Engineer: The target is peptidylprolyl isomerase: IGFEEDTIAKNRTGTQPTATSNVTVAYKGYFTNGTTFDQSDSAGISFGLNQVIKGWTEGIPHFKTGGSGILLVPSHLGYGNNAMGPIPGGSALIFDVKLISVN

The starting nanobody, numbered sequentially along its chain, is: DVQLQESGGGSVQAGGSLTLSCTASGLSAGRRKMGWYRQAPGKERELIATITSGGTANYKDSVQGRFIITRDNTGDNTKSTVTLQMNRLKPEDTAVYYCNTVSGIFRDPTWGQGTRVTVSS

Structure prediction before any mutation:
């Protein structure tokens, strides 16, 4: 799983979620060609990390509350060979993420 | 998880109209991008219309200009009502119609029973 955190100068003291935490995350998901397939508003959405693709379950816990970064999800940690809505089978996914809260 | 219930399907003559409704309930349901899918006999389920939480709609070419997706953005964030107005219906629109979240982050989406639309020539 690819991971890049760009908030070193920002808040590093926030709560860090676990793989089963309920979190609020703002995000933009796009393909390697830049085309957006999914995006939240700036307030984000709330969910359990046990209900998302493996790349998120494993990747989001690298952030602390208030942290931002880029999550690179190869297809086997996303949807694999199965198409899902606007996402073709075999797609690598890129997410700009901000961990707003651990709920 | 989001619980989904579709309604409003039925039989109609070609050229007619139908309005489908979807109630989505669950954590952050009102903040999630929603969509209508359809599955014709012997075919895979296809996404035909989406609407963001802010009300921005997008459509597959086959329904653009004929179908209108809207949502009720009032009330609490645990419920969302999404509507699909289908106009100038064609026999090829015959399918079971499903609503769901449109997300690139959730595994194992839960589907409702859908609502059947039959368009006679």
């Amino acid at each position: 799983i690819g991971f890049e955190e760009d908030t070193i100068a920002k808040n590093r003291t926030g709560t860090q979620p676990t793989a089963t935490s309920n979190v609020t995350v703002a995000y933009k998901g796009y393909f390697t060609n830049g085309t957006t397939f999914d995006q939240s508003d700036s307030a984000g959405i709330s969910f359990g990390l046990n209900q998302v693709i493996k790349g998120w379950t494993e990747g989001i816990p690298h952030f602390k509350t208030g942290g931002s970064g880029i999550l690179l999800v190869p297809s086997h940690l996303g949807y694999g060979n199965n198409a899902m809505g606007p996402i073709p089978g075999g797609s690598a996914l890129i997410f700009d993420v901000k961990l707003i809260s651990v709920n | 998880d989001v619980q989904l219930q579709e309604s409003g399907g039925g039989s109609v003559q070609a050229g007619g109209s139908l309005t489908l409704s979807c109630t989505a309930s669950g954590l952050s349901a009102g903040r999630r991008k929603m969509g209508w899918y359809r599955q014709a006999p012997g075919k895979e389920r296809e996404l035909i219309a989406t609407i963001t939480s802010g009300g921005t709609a997008n459509y597959k070419d086959s329904v653009q200009g004929r179908f209108i997706i809207t949502r009720d953005n009032t009330g609490d964030n645990t419920k969302s009502t999404v509507t699909l107005q289908m106009n100038r219906l064609k026999p090829e629109d015959t399918a079971v119609y499903y609503c769901n979240t449109v997300s690139g982050i959730f595994r194992d989406p839960t589907w409702g029973q859908g609502t059947r639309v039959t368009v006679s020539s």

Analyst: All structures and binding effects here come from computation, not experiment.

Engineer: What happens with R to K at position 31, F to Y at 106 and R to P at 107 in the binder?

Analyst: Predicted affinity falls. In CDR3, Y106 loses phenylalanine's packing against target F47 and Q51. Proline, with no backbone NH or long polar side chain, gives up R107's hydrogen bonds to target Q51, V52 and T57. Either loss could matter, while CDR1 position 31 only grazes the target before and after.

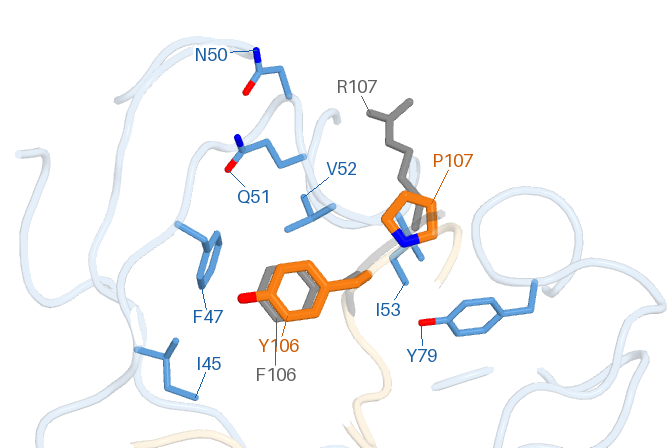
R107P and F106Y near target F47, Q51 and V52, with old side chains gray, new ones orange and target residues blue. Here and below, any dashes link polar atoms that lie close in one sampled model; the discussion ignores those that don't recur across predictions.

Engineer: And A to I at 29, R to L at 31 and S to G at 103?

Analyst: Predicted binding is essentially unchanged, so the starting design stays. L31 settles against target I45, but G103 lacks serine's hydrogen bond to target D38, and the two may offset each other. Position 29 makes no lasting contact either way.

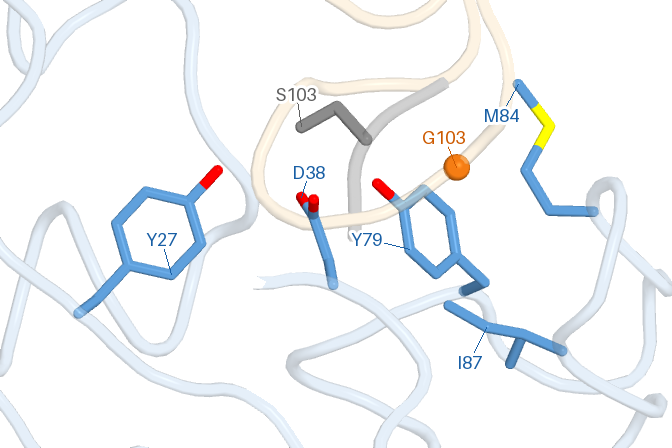
S103G near target D38, Y79 and M84.

Engineer: What about K to L at 33, V to G at 102 and S to G at 103?

Analyst: This variant is predicted to bind far better and becomes the running best, carrying all three swaps forward. K33 had no stable contact, whereas L33 rests against target D38 and P86. G102 only brushes the target's M84–P86 loop, and G103's backbone hydrogen-bonds to target Y79. Less bulk in CDR3 may let leucine reach the surface, but no swap can be credited alone.

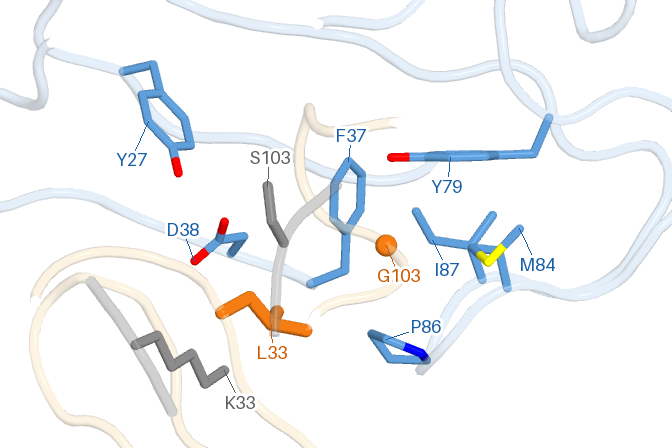
S103G and K33L near target D38, Y79 and P86.

Engineer: From there, G to N at 103 alone?

Analyst: Predicted affinity falls sharply. Asparagine loses the backbone bond to target Y79 and makes only glancing contacts, while binder L33 leaves target P86. This spot seems to favor glycine's small size or flexibility.

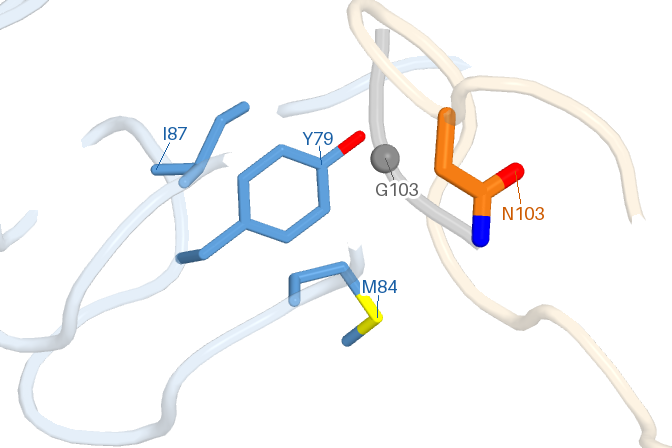
G103N beside target Y79, M84 and I87.

Engineer: How about L to H at 33, S to K at 53 and F to Y at 106?

Analyst: The variant is predicted to bind much worse. Its placement is too uncertain to read new contacts. It alters L33, CDR2's contact with target D38 and S40, and F106's fit against target I45, F47, Q51 and V52, so the cause is unresolved.

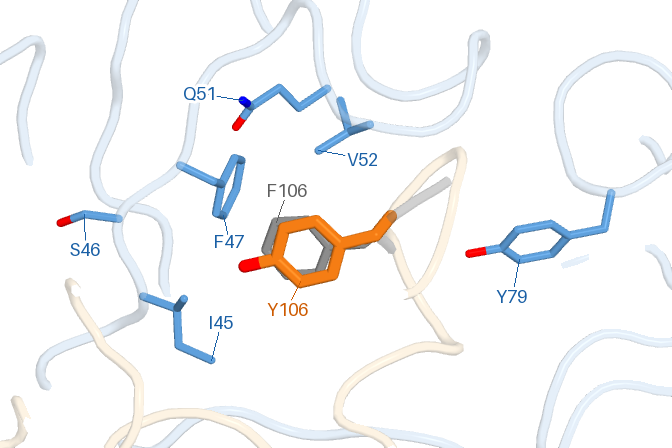
F106Y near target I45, F47 and V52.

Engineer: Take S to D at 28, S to H at 53 and G to R at 102.

Analyst: These are predicted to weaken binding greatly. D28 keeps serine's contacts and R102 reaches target M84. However, H53 trades the backbone bond to target D38 for contact with D41, and binder G54 loses its backbone pairing with target Q39. CDR2 may be getting displaced.

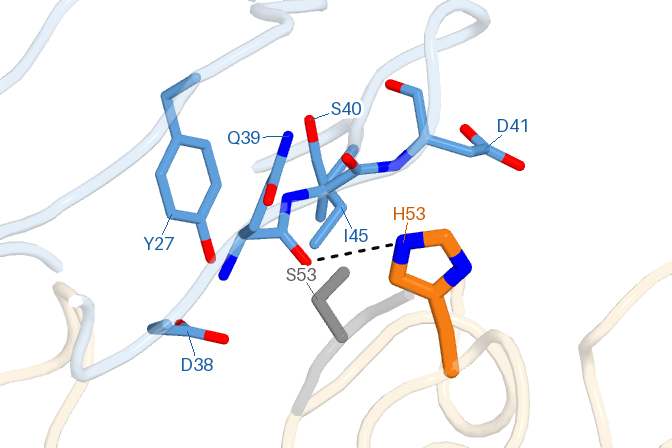
S53H near target D38, Q39 and D41.

Engineer: What does G to F at 104 do?

Analyst: Predicted affinity drops steeply. The ring touches target F37, D38, M84, P86 and I87, but glycine's backbone bond to target Y79 disappears and the binder shifts. The extra contact apparently comes at the expense of the overall fit.

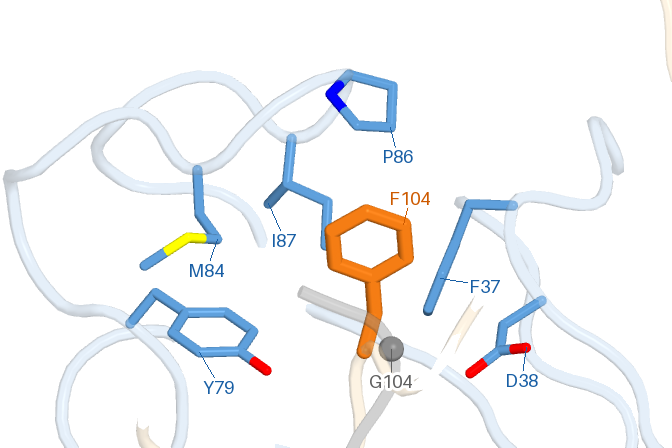
G104F among target F37, D38, P86 and I87.

Engineer: Next, L to H at 33, T to K at 52 and G to M at 102?

Analyst: Binding is predicted to be far weaker. H33 hydrogen-bonds to target D38 and M102 meets target P86, but K52 loses threonine's contact with D38 despite its complementary charge. Backbone bonds from binder S53, G54 and G103 also vanish, suggesting the longer side chains disturb a close fit.

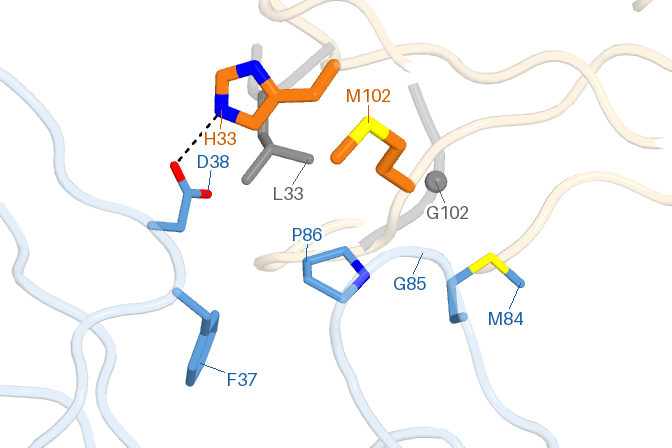
G102M and L33H near target D38 and P86.

Engineer: And R to K at 31, L to K at 33 and R to I at 107?

Analyst: Predicted affinity falls a long way. The lysines give up the packing against target I45, D38 and P86. I107 keeps the backbone pairing with target Q51 but loses arginine's bonds to the backbone of N50 and V52. CDR2 contacts go too, so the damage may be shared.

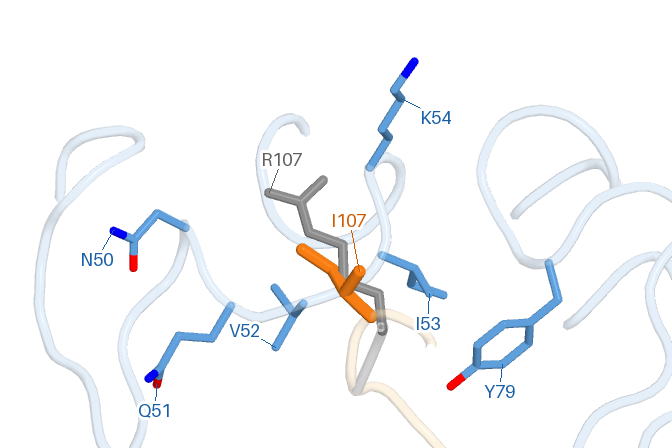
R107I near target N50, Q51 and V52.

Engineer: What about G to L at 104?

Analyst: Leucine is predicted to weaken binding greatly. It retains the backbone bond to target Y79 and adds packing around F37 and P86, yet the binder shifts and its S28, R31 and L33 lose earlier contacts. As with phenylalanine, bulk seems to be the trouble.

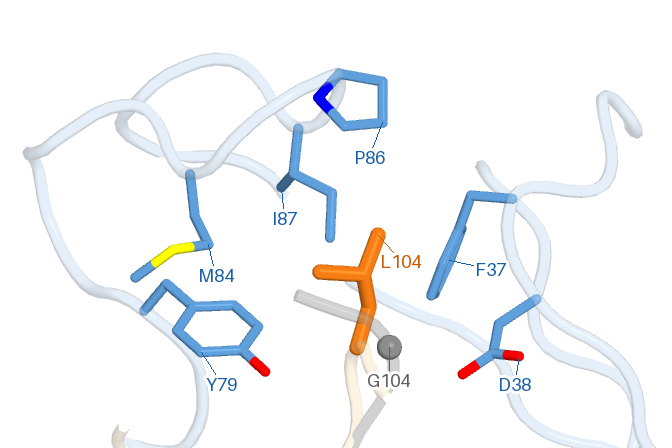
G104L near target F37, Y79 and P86.

Engineer: And G to R at 103?

Analyst: This variant is predicted to bind far worse. The backbone bond to target Y79 survives, but the binder moves, taking its L33 and T52 off target D38. Keeping that bond is apparently insufficient when a side chain must be accommodated.

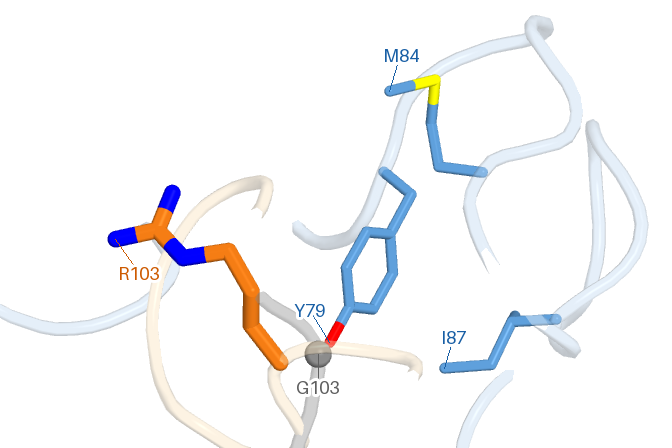
G103R beside target Y79, M84 and I87.

Engineer: How does S to Q at 53 fare?

Analyst: Predicted affinity falls heavily. Glutamine forms hydrogen bonds with target D41, replacing serine's backbone bond to D38 and contact with S40. Reaching farther along this target loop seems a poor substitute for sitting close.

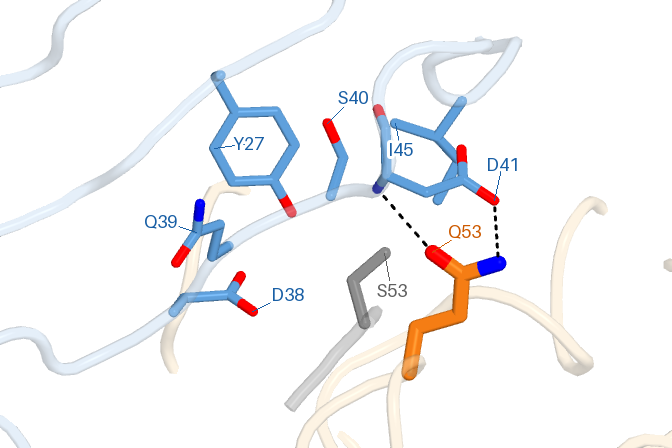
S53Q near target D38, S40 and D41.

Engineer: Consider G to Y at 54, G to Y at 104 and R to F at 107.

Analyst: Together they are predicted to weaken binding severely. Y54 exchanges backbone pairing with target Q39 for contacts at D41 and S42, and F107 loses arginine's bonds to target N50 and V52. Y104 lies against target F37 and the M84–I87 loop, and the binder shifts, echoing the other large residues at 104.

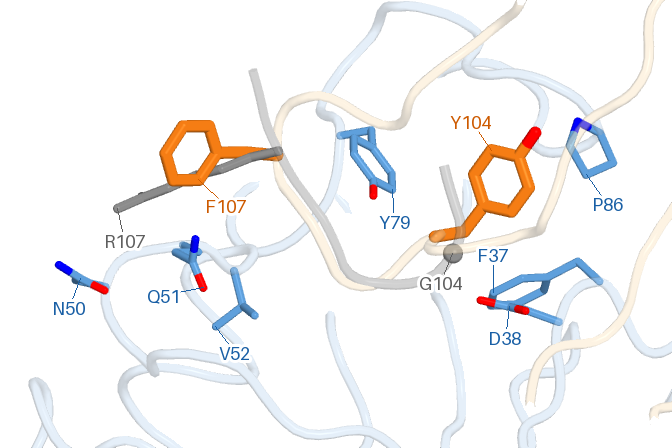
G104Y and R107F near target F37, P86, Q51 and V52.

Engineer: What about S to N at 53?

Analyst: It is predicted to bind much worse. Asparagine keeps serine's backbone bond to target D38 and its contact with S40, so the contacts don't explain the drop.

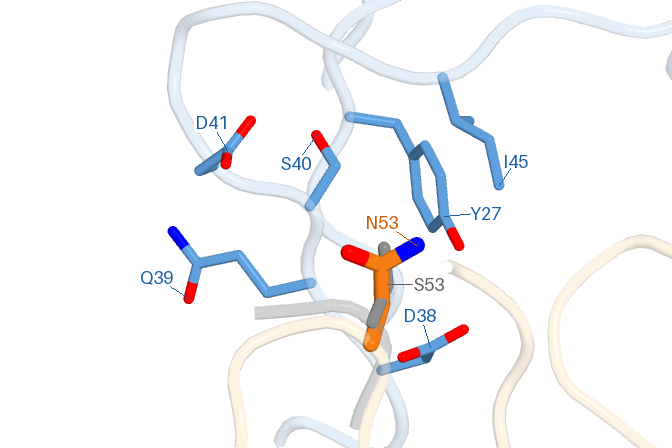
S53N near target D38 and S40.

Engineer: And P to G at 109?

Analyst: Predicted affinity rises, making this the running best. Proline lay against target M84, whereas glycine has no lasting contact, so the contacts offer no explanation. Perhaps a more flexible CDR3 base helps the loop settle.

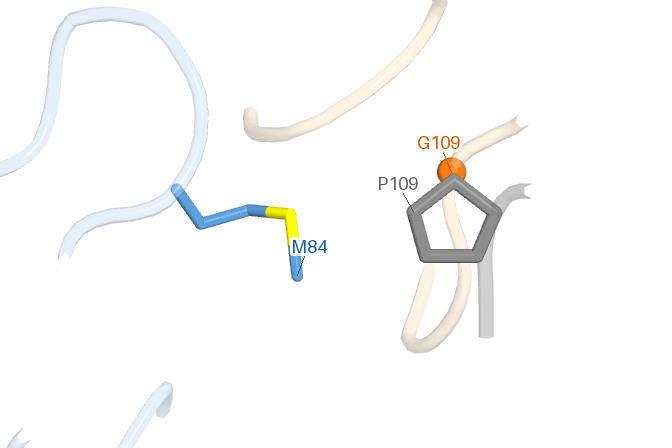
P109G beside target M84.

Engineer: On that design, R to M at 32, I to L at 105 and R to E at 107?

Analyst: Predicted affinity falls sharply. L105 stays in the hydrophobic pocket of target Y27, F47, V52 and W56 but no longer reaches F95. E107 loses arginine's bonds to target Q51 and V52, plausibly because a carboxylate cannot donate to backbone carbonyls. Position 32 stays off the target.

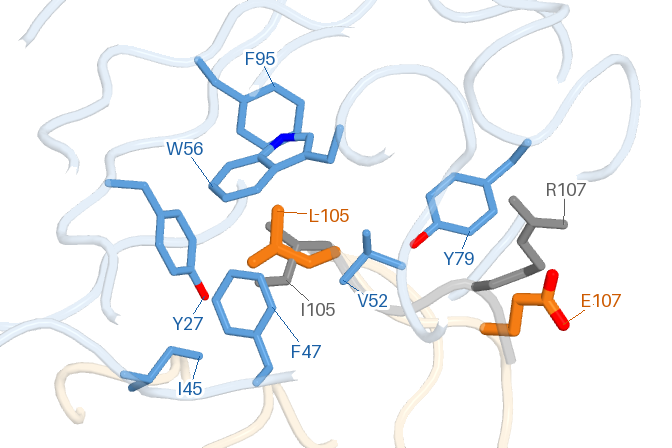
I105L and R107E near target F47, V52, W56 and F95.

Engineer: How about T to E at 52, G to M at 103 and F to H at 106?

Analyst: These are predicted to weaken binding greatly, and no reliable arrangement of the complex emerges. Chemically, glutamate could repel target D38, methionine could crowd Y79, and histidine is more polar than the ring that rested on F47 and V52. Those remain conjectures.

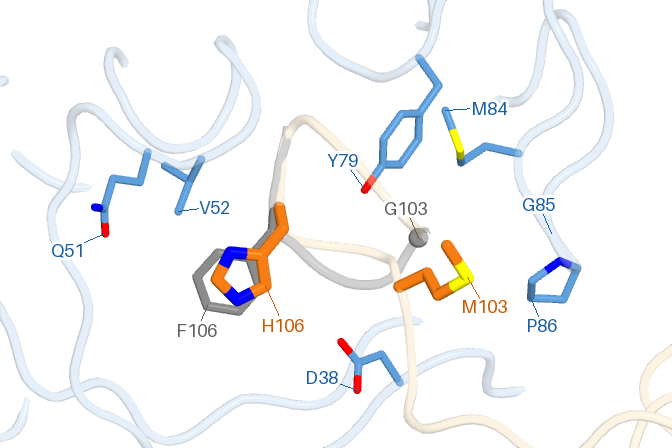
F106H and G103M near target V52, Y79 and M84.

Engineer: And S to T at 28, T to N at 52 and G to I at 103?

Analyst: The variant is predicted to bind far worse. T28 loses the bond to target S46's backbone, and N52 leaves target D38. I103 gains packing on the target's M84–P86 loop but loses the Y79 bond, while CDR2's backbone bonds break. That fits crowding at 103, though the swaps aren't separated.

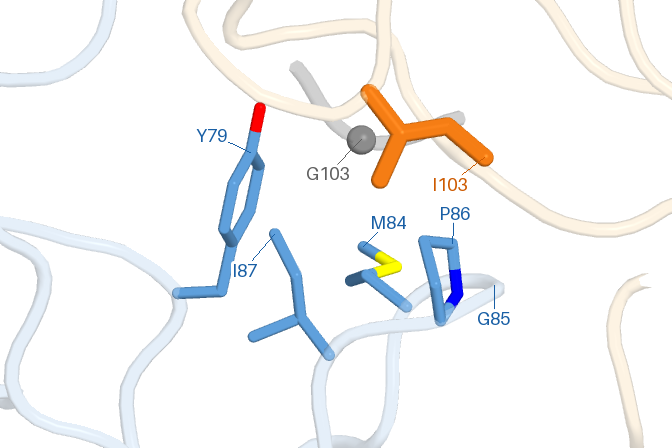
G103I near target Y79, M84 and P86.

Engineer: Which design is best overall?

Analyst: The one with K to L at 33 and glycines replacing V102, S103 and P109. It is predicted to bind far better than the start, with a confidently modelled interface: DVQLQESGGGSVQAGGSLTLSCTASGLSAGRRLMGWYRQAPGKERELIATITSGGTANYKDSVQGRFIITRDNTGDNTKSTVTLQMNRLKPEDTAVYYCNTGGGIFRDGTWGQGTRVTVSS

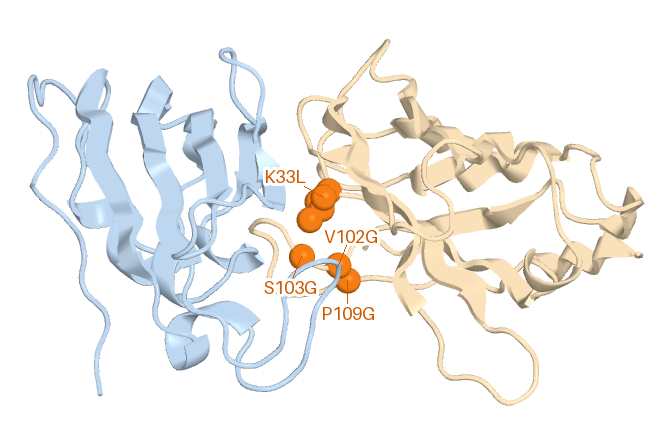
The final complex, with the target pale blue, the binder pale orange and changed side chains as orange spheres.

Engineer: What does this target want from a binder?

Analyst: The predictions favor a hydrophobic CDR3 tip, with I105 in the target's pocket of Y27, F47, V52, W56 and F95, and F106 against I45, F47, Q51 and V52. Beside them, R107 hydrogen-bonds to the target backbone. These residues were only replaced alongside other swaps, so their individual importance is inferred.

Glycines at 103 and 104 appear to let the binder's backbone approach target Y79, and the best design also has glycine at 102 and 109. Binder L33 covers target D38 and P86, while compact T52, S53 and G54 hold CDR2 against target D38 and Q39.

Above all, the predictions disfavor added bulk at 53, 103 and 104, even when it brings new contacts.